The target is an ArsR family transcriptional regulator from an unclassified Candidatus Altiarchaeales archaeon. Its site is a mostly helical surface of hydrophobic and charged side chains, flanked by loops near both ends of the chain.

Target sequence: MKMTHEKSLLLKFLGDTPQLRIVDFLLAHYRYDYSKKEIAEGAGIAVSTLYKVWGELEDLGIVTPTRAYGNTQLFRINTENPLVKELAKMDIALIEMTAPKEIPAINQE

The binder is a nanobody, starting from: QVQLQESGGGLVQAGGSLRLSCAASGTDVSKYIMGWYRQAPGKQREWVAGIYQLDVTNYADFVKGRFTISRDNAKNTVFLQMNSLKPEDTAVYYCNRRSTSGYSPDDPWGKGTQVTVSS

A model of the two together, with the target as the first chain:
């Protein structure tokens, strides 16, 4: 039986909120754009929850619209945004501070 | 099933260059933290380089700007360009995938590729 995905260190240390779940997903997928529905699914939140917090992310310039087709607008994380850059640095620092310096030996033969 | 396959190792003279590749299947290298480690005989495995979110890269002090980690998401491959190689760089080099939740024993490793630097 597989467990659910463990929370990122960012969520564990700063709090597990819809805003940070969206940011966490988009940072991990920063090269791609997604619809709001796809972002909600990736972030593990209901679409209705995403709509409640989306305005905050837009107002801070954290997300940016990209392509549109039909009635669907796609979005990507704004990697030039100063807050996005600082969140990414914090995430990386958390990962590095908790990384083991010694790795278990790989089986040989 | 996630698999990582290193290649590009070999024998090279000191001062030379090698480019290691880590081809991935069953996973998307753009969605994970990818890293290179090395292990020389009689030594512990040590971190060499990592590529993180936003393509931020970090390196161990002992490489001093001689190595460059990169990834080509279209090929689902991570690279380690090694320049100005020294005999001390002789080791088996491994790539590794990690999530942002920290280290897990289940995080996949490659089988490694031997790099040998002669004087």
């Amino acid at each position: 039986m597989k467990m659910t995905h463990e929370k990122s260190l960012l969520l564990k240390f700063l709090g597990d909120t819809p805003q940070l779940r969206i940011v966490d997903f988009l940072l991990a997928h920063y090269r791609y754009d997604y619809s709001k529905k796809e972002i909600a699914e990736g972030a593990g939140i209901a679409v209705s929850t995403l709509y409640k917090v989306w305005g905050e992310l837009e107002d801070l310039g954290i997300v940016t619209p990209t392509r549109a087709y039909g009635n669907t607008q796609l979005f990507r994380i704004n990697t030039e945004n100063p807050l996005v850059k600082e969140l990414a640095k914090m995430d990386i620092a958390l990962i590095e501070m908790t990384a083991p310096k010694e790795i278990p030996a790989i089986n040989q033969e | 099933q996630v698999q990582l396959q290193e290649s590009g190792g070999g024998l090279v003279q000191a001062g030379g260059s090698l480019r290691l590749s880590c081809a991935a299947s069953g996973t998307d290298v753009s969605k994970y933290i990818m890293g290179w480690y090395r292990q020389a005989p009689g030594k512990q495995r040590e971190w060499v380089a990592g590529i993180y979110q936003l393509d931020v890269t970090n390196y161990a002090d002992f490489v001093k700007g001689r190595f460059t980690i990169s990834r080509d998401n279209a090929k689902n491959t991570v690279f380690l360009q090694m320049n100005s190689l020294k005999p001390e760089d002789t080791a088996v080099y491994y790539c590794n995938r990690r999530s942002t939740s920290g280290y897990s024993p289940d995080d996949p490793w490659g089988k490694g590729t031997q790099v040998t630097v002669s004087s």

All structures and outcomes here are computed predictions, untested by experiment. Numbering runs sequentially along each chain and follows no antibody scheme.

At the outset, CDR2 lies against the target helix bearing D91, I92 and E96. In CDR3, T100 pairs its backbone with that of target L9, while the framework covers target I103 and I106. This is our first baseline, the design that mutations are made on and judged against.

The first design combines K31Y, Q53K, S101W and G102W, and is predicted to bind far worse. In the baseline, Q53 hydrogen-bonds to target D91, K31 rests on target H29, and S101 and G102 sit by the target's N-terminal loop. Adjacent tryptophans may crowd that loop, but the variant cannot be placed reliably and no one mutation can be blamed.

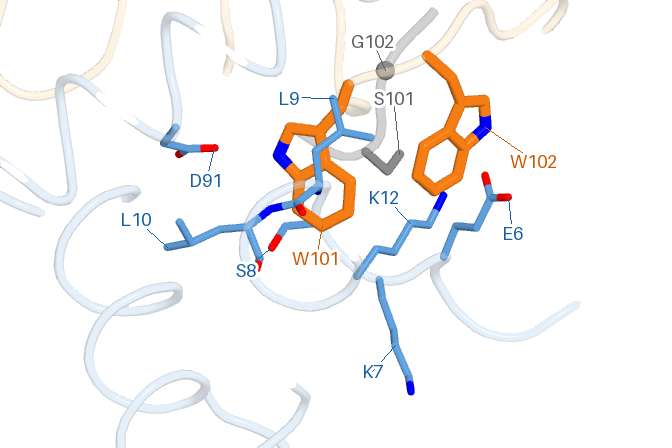
S101W and G102W laid onto the earlier pose, with old side chains gray, new ones orange and target residues, including E6, S8 and L9, blue. In every panel, a dashed line is a polar contact in that particular model; the text follows the consensus of the predictions, so the two can differ.

N58M, in CDR2, is predicted to be damaging. The asparagine hydrogen-bonds to target E96, which a methionine side chain cannot do. That loss is a plausible cause, though the new pose is uncertain.

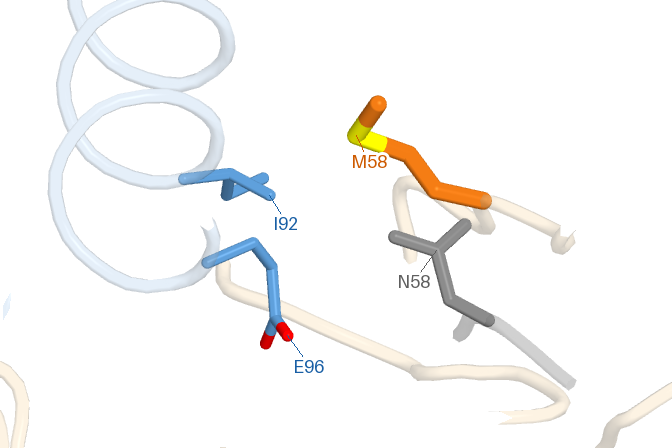
N58M beside target I92 and E96.

With Y52H, the nanobody is predicted to bind better, and this becomes the baseline. Tyrosine hydrogen-bonds to target E96, whereas the shorter histidine bonds to target D91 and nestles against A88 and I92. The smaller ring may seat CDR2 more comfortably on the helix; binder R98 also gains a salt bridge to target E96.

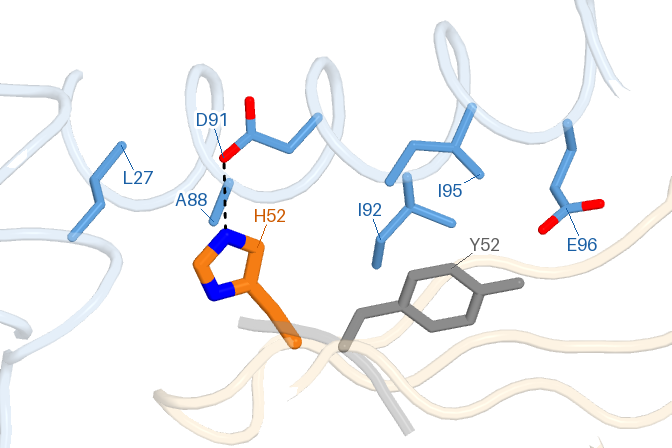
Y52H among target A88, D91, I92 and E96.

Together, I33P, L54Y, S99A and Y103H are predicted to be severely damaging. In the baseline, I33 lies on the target helix, L54 on target Y30 and A88, and Y103 on target P100, while S99 contributes little contact. Proline could distort CDR1, or tyrosine overfill the leucine's space, but without a trustworthy pose these remain guesses.

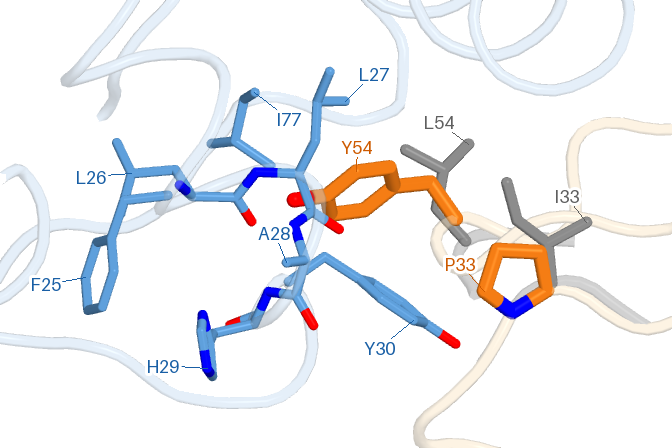
L54Y and I33P laid onto the earlier pose, near target L27, A28 and Y30.

The CDR3 pair S99D and T100R is predicted to be advantageous and is carried forward. R100 keeps the backbone bond to target L9, leans on S8 and forms salt bridges with target D24 and D91. Position 99 only grazes target I95 either way, so the arginine is the likelier contributor, although it is not tested alone.

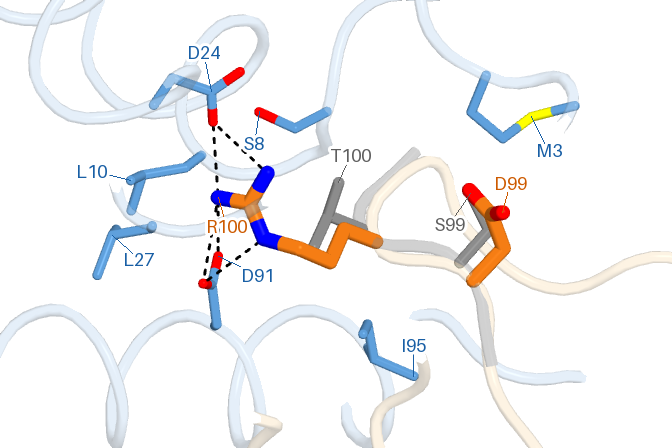
T100R and S99D with target S8, D24, D91 and I95.

K31Q leaves predicted binding essentially unchanged and is not kept. Neither side chain holds a lasting contact from this CDR1 position, and the changes elsewhere amount to an exchange of hydrogen bonds.

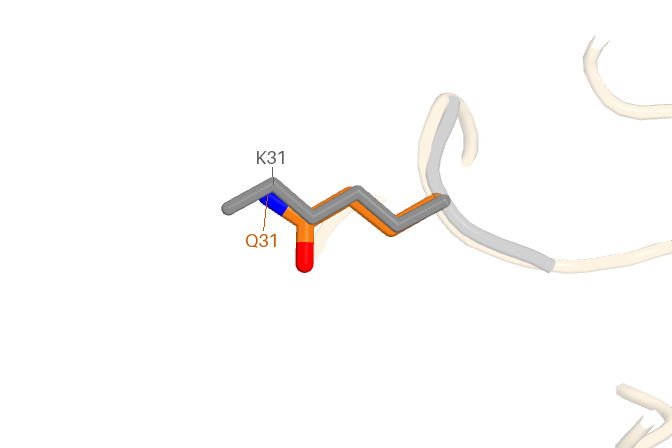
K31Q, with no target residue near enough to draw.

A design carrying Q53F, D99S, R100S and Y103N is predicted to bind worse. S100 retains the backbone bond but gives up the salt bridges, and N103 loses the tyrosine's contact with target P100. These losses probably outweigh the new packing of F53 against target L27 and A28.

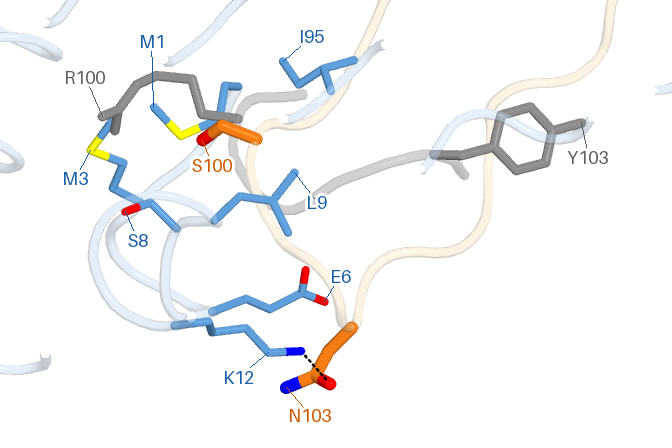
R100S and Y103N near target E6, S8 and L9.

S30Y, in CDR1, is predicted to be tolerated without gain, so serine stays. A hydrogen bond to target R31 gives way to ring packing on the same residue, apparently an even trade.

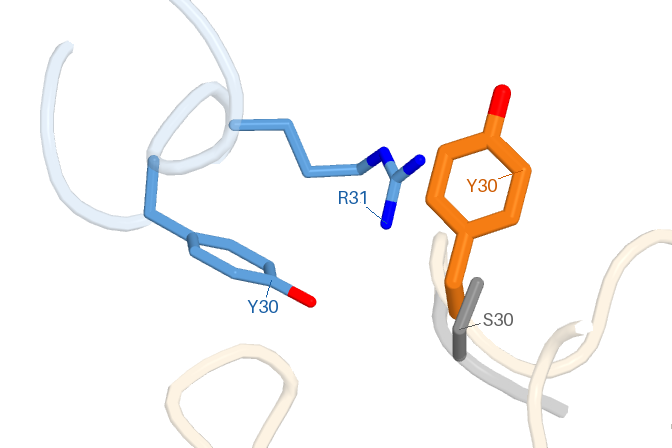
Binder mutation S30Y beside target Y30 and R31.

G50L makes no appreciable difference to predicted binding and is set aside. Leucine reaches from CDR2 onto target I92 and E96, where glycine offers almost nothing. Binder I33 and W47 lose their hold on I92, however, so the packing seems merely redistributed.

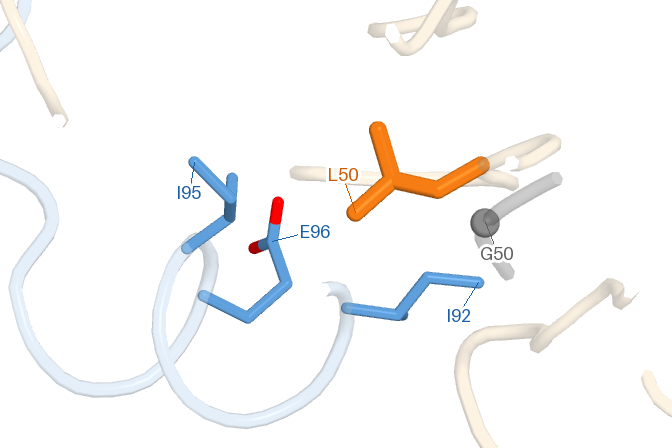
G50L facing target I92, I95 and E96.

Combining Q53M, T57D, R98M and R100H is predicted to be damaging. The methionines preserve contacts with target Y30 and I95, and position 57 stays marginal. H100 hydrogen-bonds to target D24 but lacks arginine's salt bridges, again suggesting that reach and positive charge matter there. Binder Y37 also lets go of target E96.

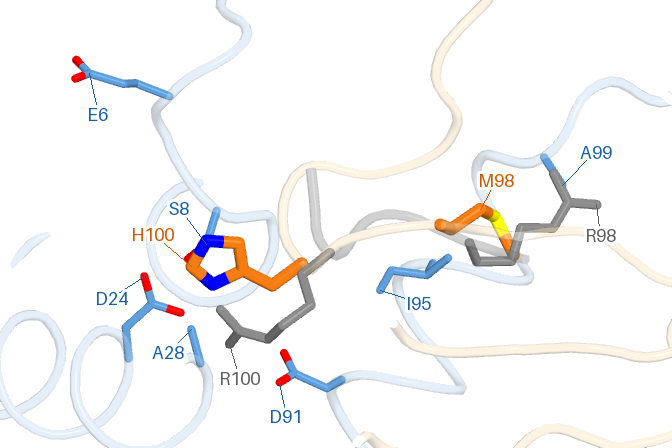
R100H and R98M with target D24, D91 and I95.

For P108L the prediction is neutral, and the baseline stands. Neither proline nor leucine engages the target steadily from this end of CDR3.

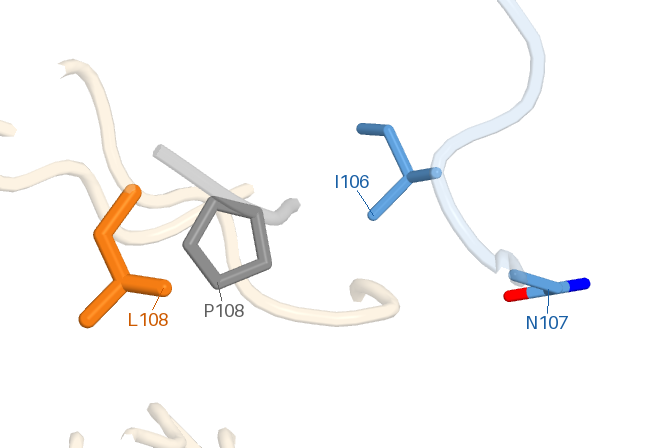
P108L near target I106 and N107.

The reversion H52Y is predicted to bind about as well as the baseline, which keeps its histidine. Tyrosine switches the hydrogen bond from target D91 back to E96, and the pose shifts, bringing binder D28 onto target Y32. Histidine's earlier advantage therefore seems to depend on context, perhaps mattering less once R100 also engages D91.

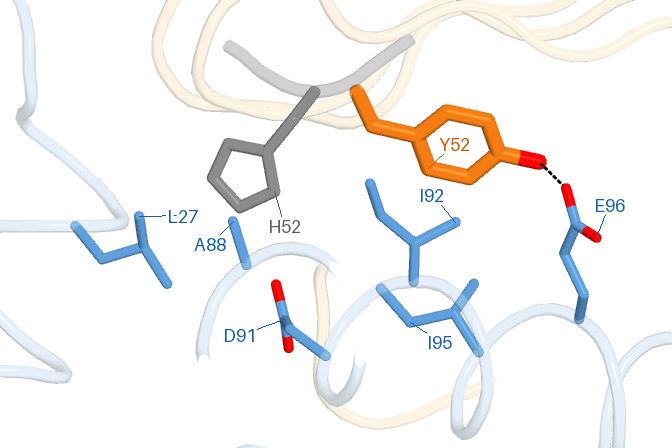
H52Y among target D91, I92, I95 and E96.

Q53F on its own is predicted to bind better and joins the baseline. The backbone bond and packing with target Y30 persist, and the ring now also reaches target L27, a hydrophobic surface that should suit it better than an amide. The earlier design containing F53 presumably suffers from its other mutations.

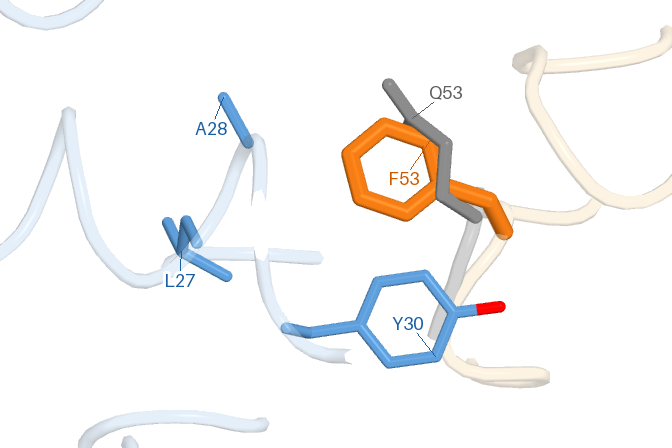
Q53F against target L27, A28 and Y30.

On this new baseline, G50L is predicted to be simply tolerated and is not adopted. Leucine again gains target I92 as binder W47 loses it, and binder Y37 releases target E96.

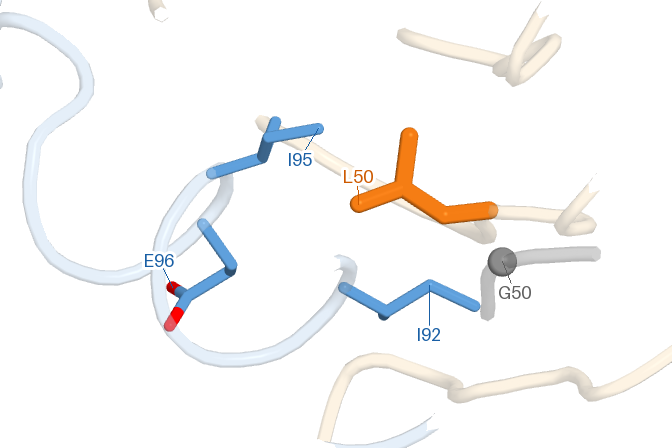
G50L beside target I92, I95 and E96.

The set K31I, G50L, N58R and S101T is predicted to be advantageous, and all four are kept. K31 puts a positive charge near target R31, whereas isoleucine packs there without repulsion. N58 by now only rests on target I92; arginine adds contact with target A93 and a salt bridge to E96. T101 hydrogen-bonds to target E6 and touches K7, while L50 covers target I92 and E96. Since G50L alone is neutral, better charge matching is an attractive explanation, but the credit cannot be divided.

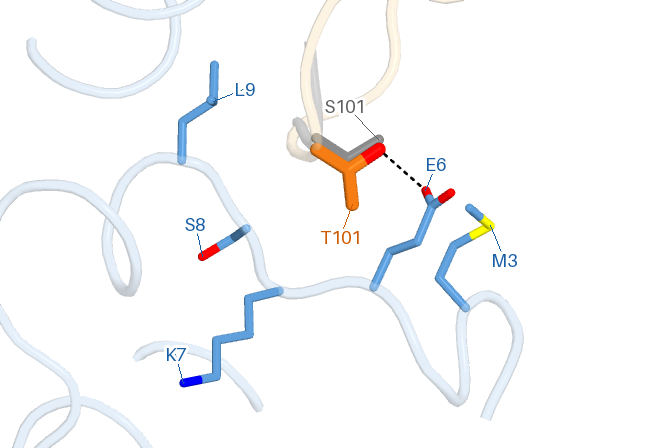
S101T along target E6, K7 and S8.

With D28W, H52I, L54F and R58N, predicted binding is far worse. Binder positions 28 and 58 lose their salt bridges to target R31 and E96 respectively, and I52 cannot make histidine's hydrogen bond to target D91. F54 still packs, exchanging target L27 for V84. Hydrophobic bulk appears to be a poor substitute for the lost polar pairings.

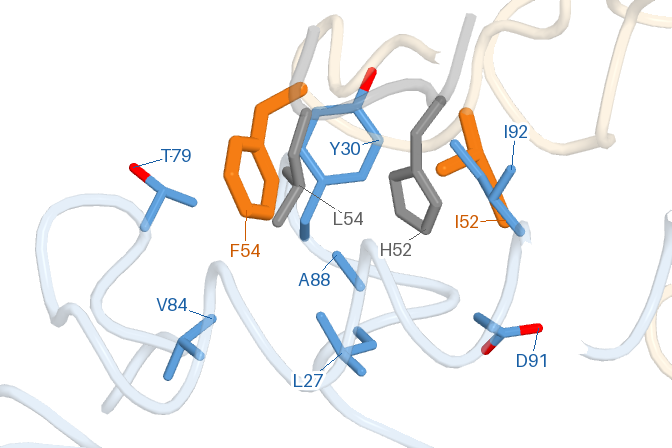
L54F and H52I with target Y30, T79, V84, D91 and I92.

L54I with R100S is predicted to bind worse. Isoleucine touches the same target residues as leucine, whereas serine forfeits the salt bridges to target D24 and D91. That points to position 100, though a cost from isoleucine's branching cannot be excluded.

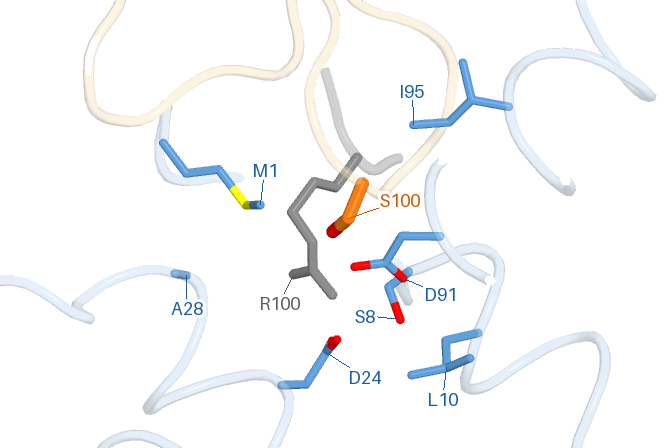
R100S near target S8, D24 and D91.

Introducing I31D, L54Q, R58N and R98W is predicted to be very damaging. D31 makes no stable contact, despite the opposite charge of target R31. Q54 hydrogen-bonds to target T79 but abandons L27, Y30 and A88, and N58 holds target E96 by a hydrogen bond in place of a salt bridge. W98 still lies on target I95 and adds A99, so the other losses are the more evident suspects.

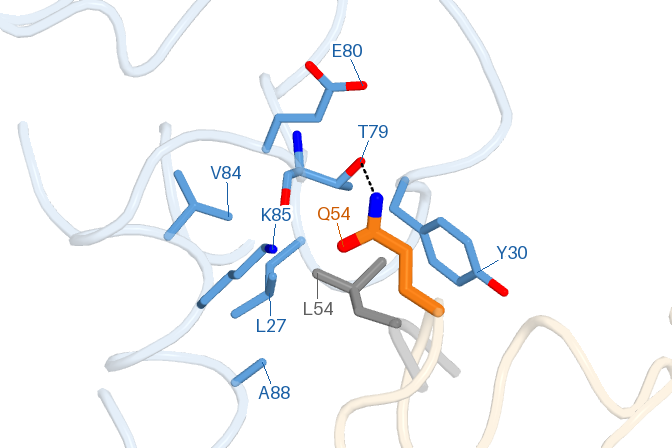
L54Q among target L27, Y30, T79 and A88.

The best design overall carries K31I, G50L, Y52H, Q53F, N58R, S99D, T100R and S101T. It is predicted to bind far better than the start, with a confidently modelled interface.

Its sequence is: QVQLQESGGGLVQAGGSLRLSCAASGTDVSIYIMGWYRQAPGKQREWVALIHFLDVTRYADFVKGRFTISRDNAKNTVFLQMNSLKPEDTAVYYCNRRDRTGYSPDDPWGKGTQVTVSS

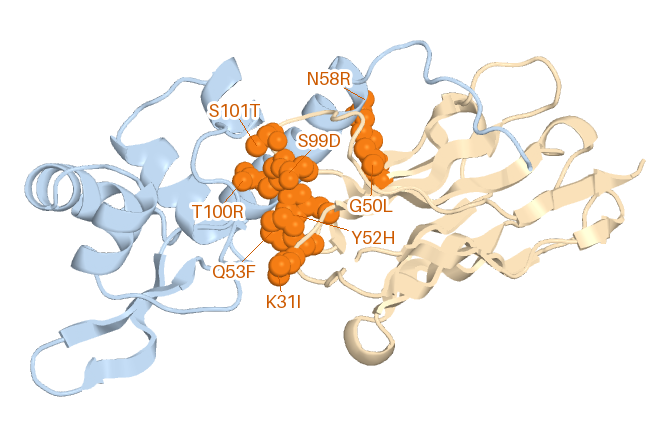
The whole final complex, with the target pale blue, the binder pale orange and side chains that differ from the start as orange spheres.

Against this target, the predictions favor a hydrophobic CDR2 core bordered by arginines that meet acidic residues. The core wants an aromatic ring at binder position 53, over target L27 and Y30, and retains leucine at 54, spanning those residues and target T79 and A88. Position 52 suits a ring that can hydrogen-bond: histidine, or in some contexts tyrosine.

The most consistent preference is for arginine at binder position 100, reaching target D24 and D91 while its backbone pairs with L9, although every test involves other mutations too. Arginine at 58 facing target E96, an uncharged hydrophobic residue at 31 beside target R31, and threonine at 101 by target E6 are favored as a group. Binder I33 and R98 cover target I95, and the unaltered framework holds the target's C-terminal loop, while binder positions 30, 50 and 108 allow some latitude.

The predictions disfavor designs that shorten or neutralize R100, swap the polar partners of target D91 and E96 for hydrophobic ones, or put a polar residue at 54. Proline at 33 and tryptophans at 101 and 102 also deserve caution, though each appears only within a larger set of mutations.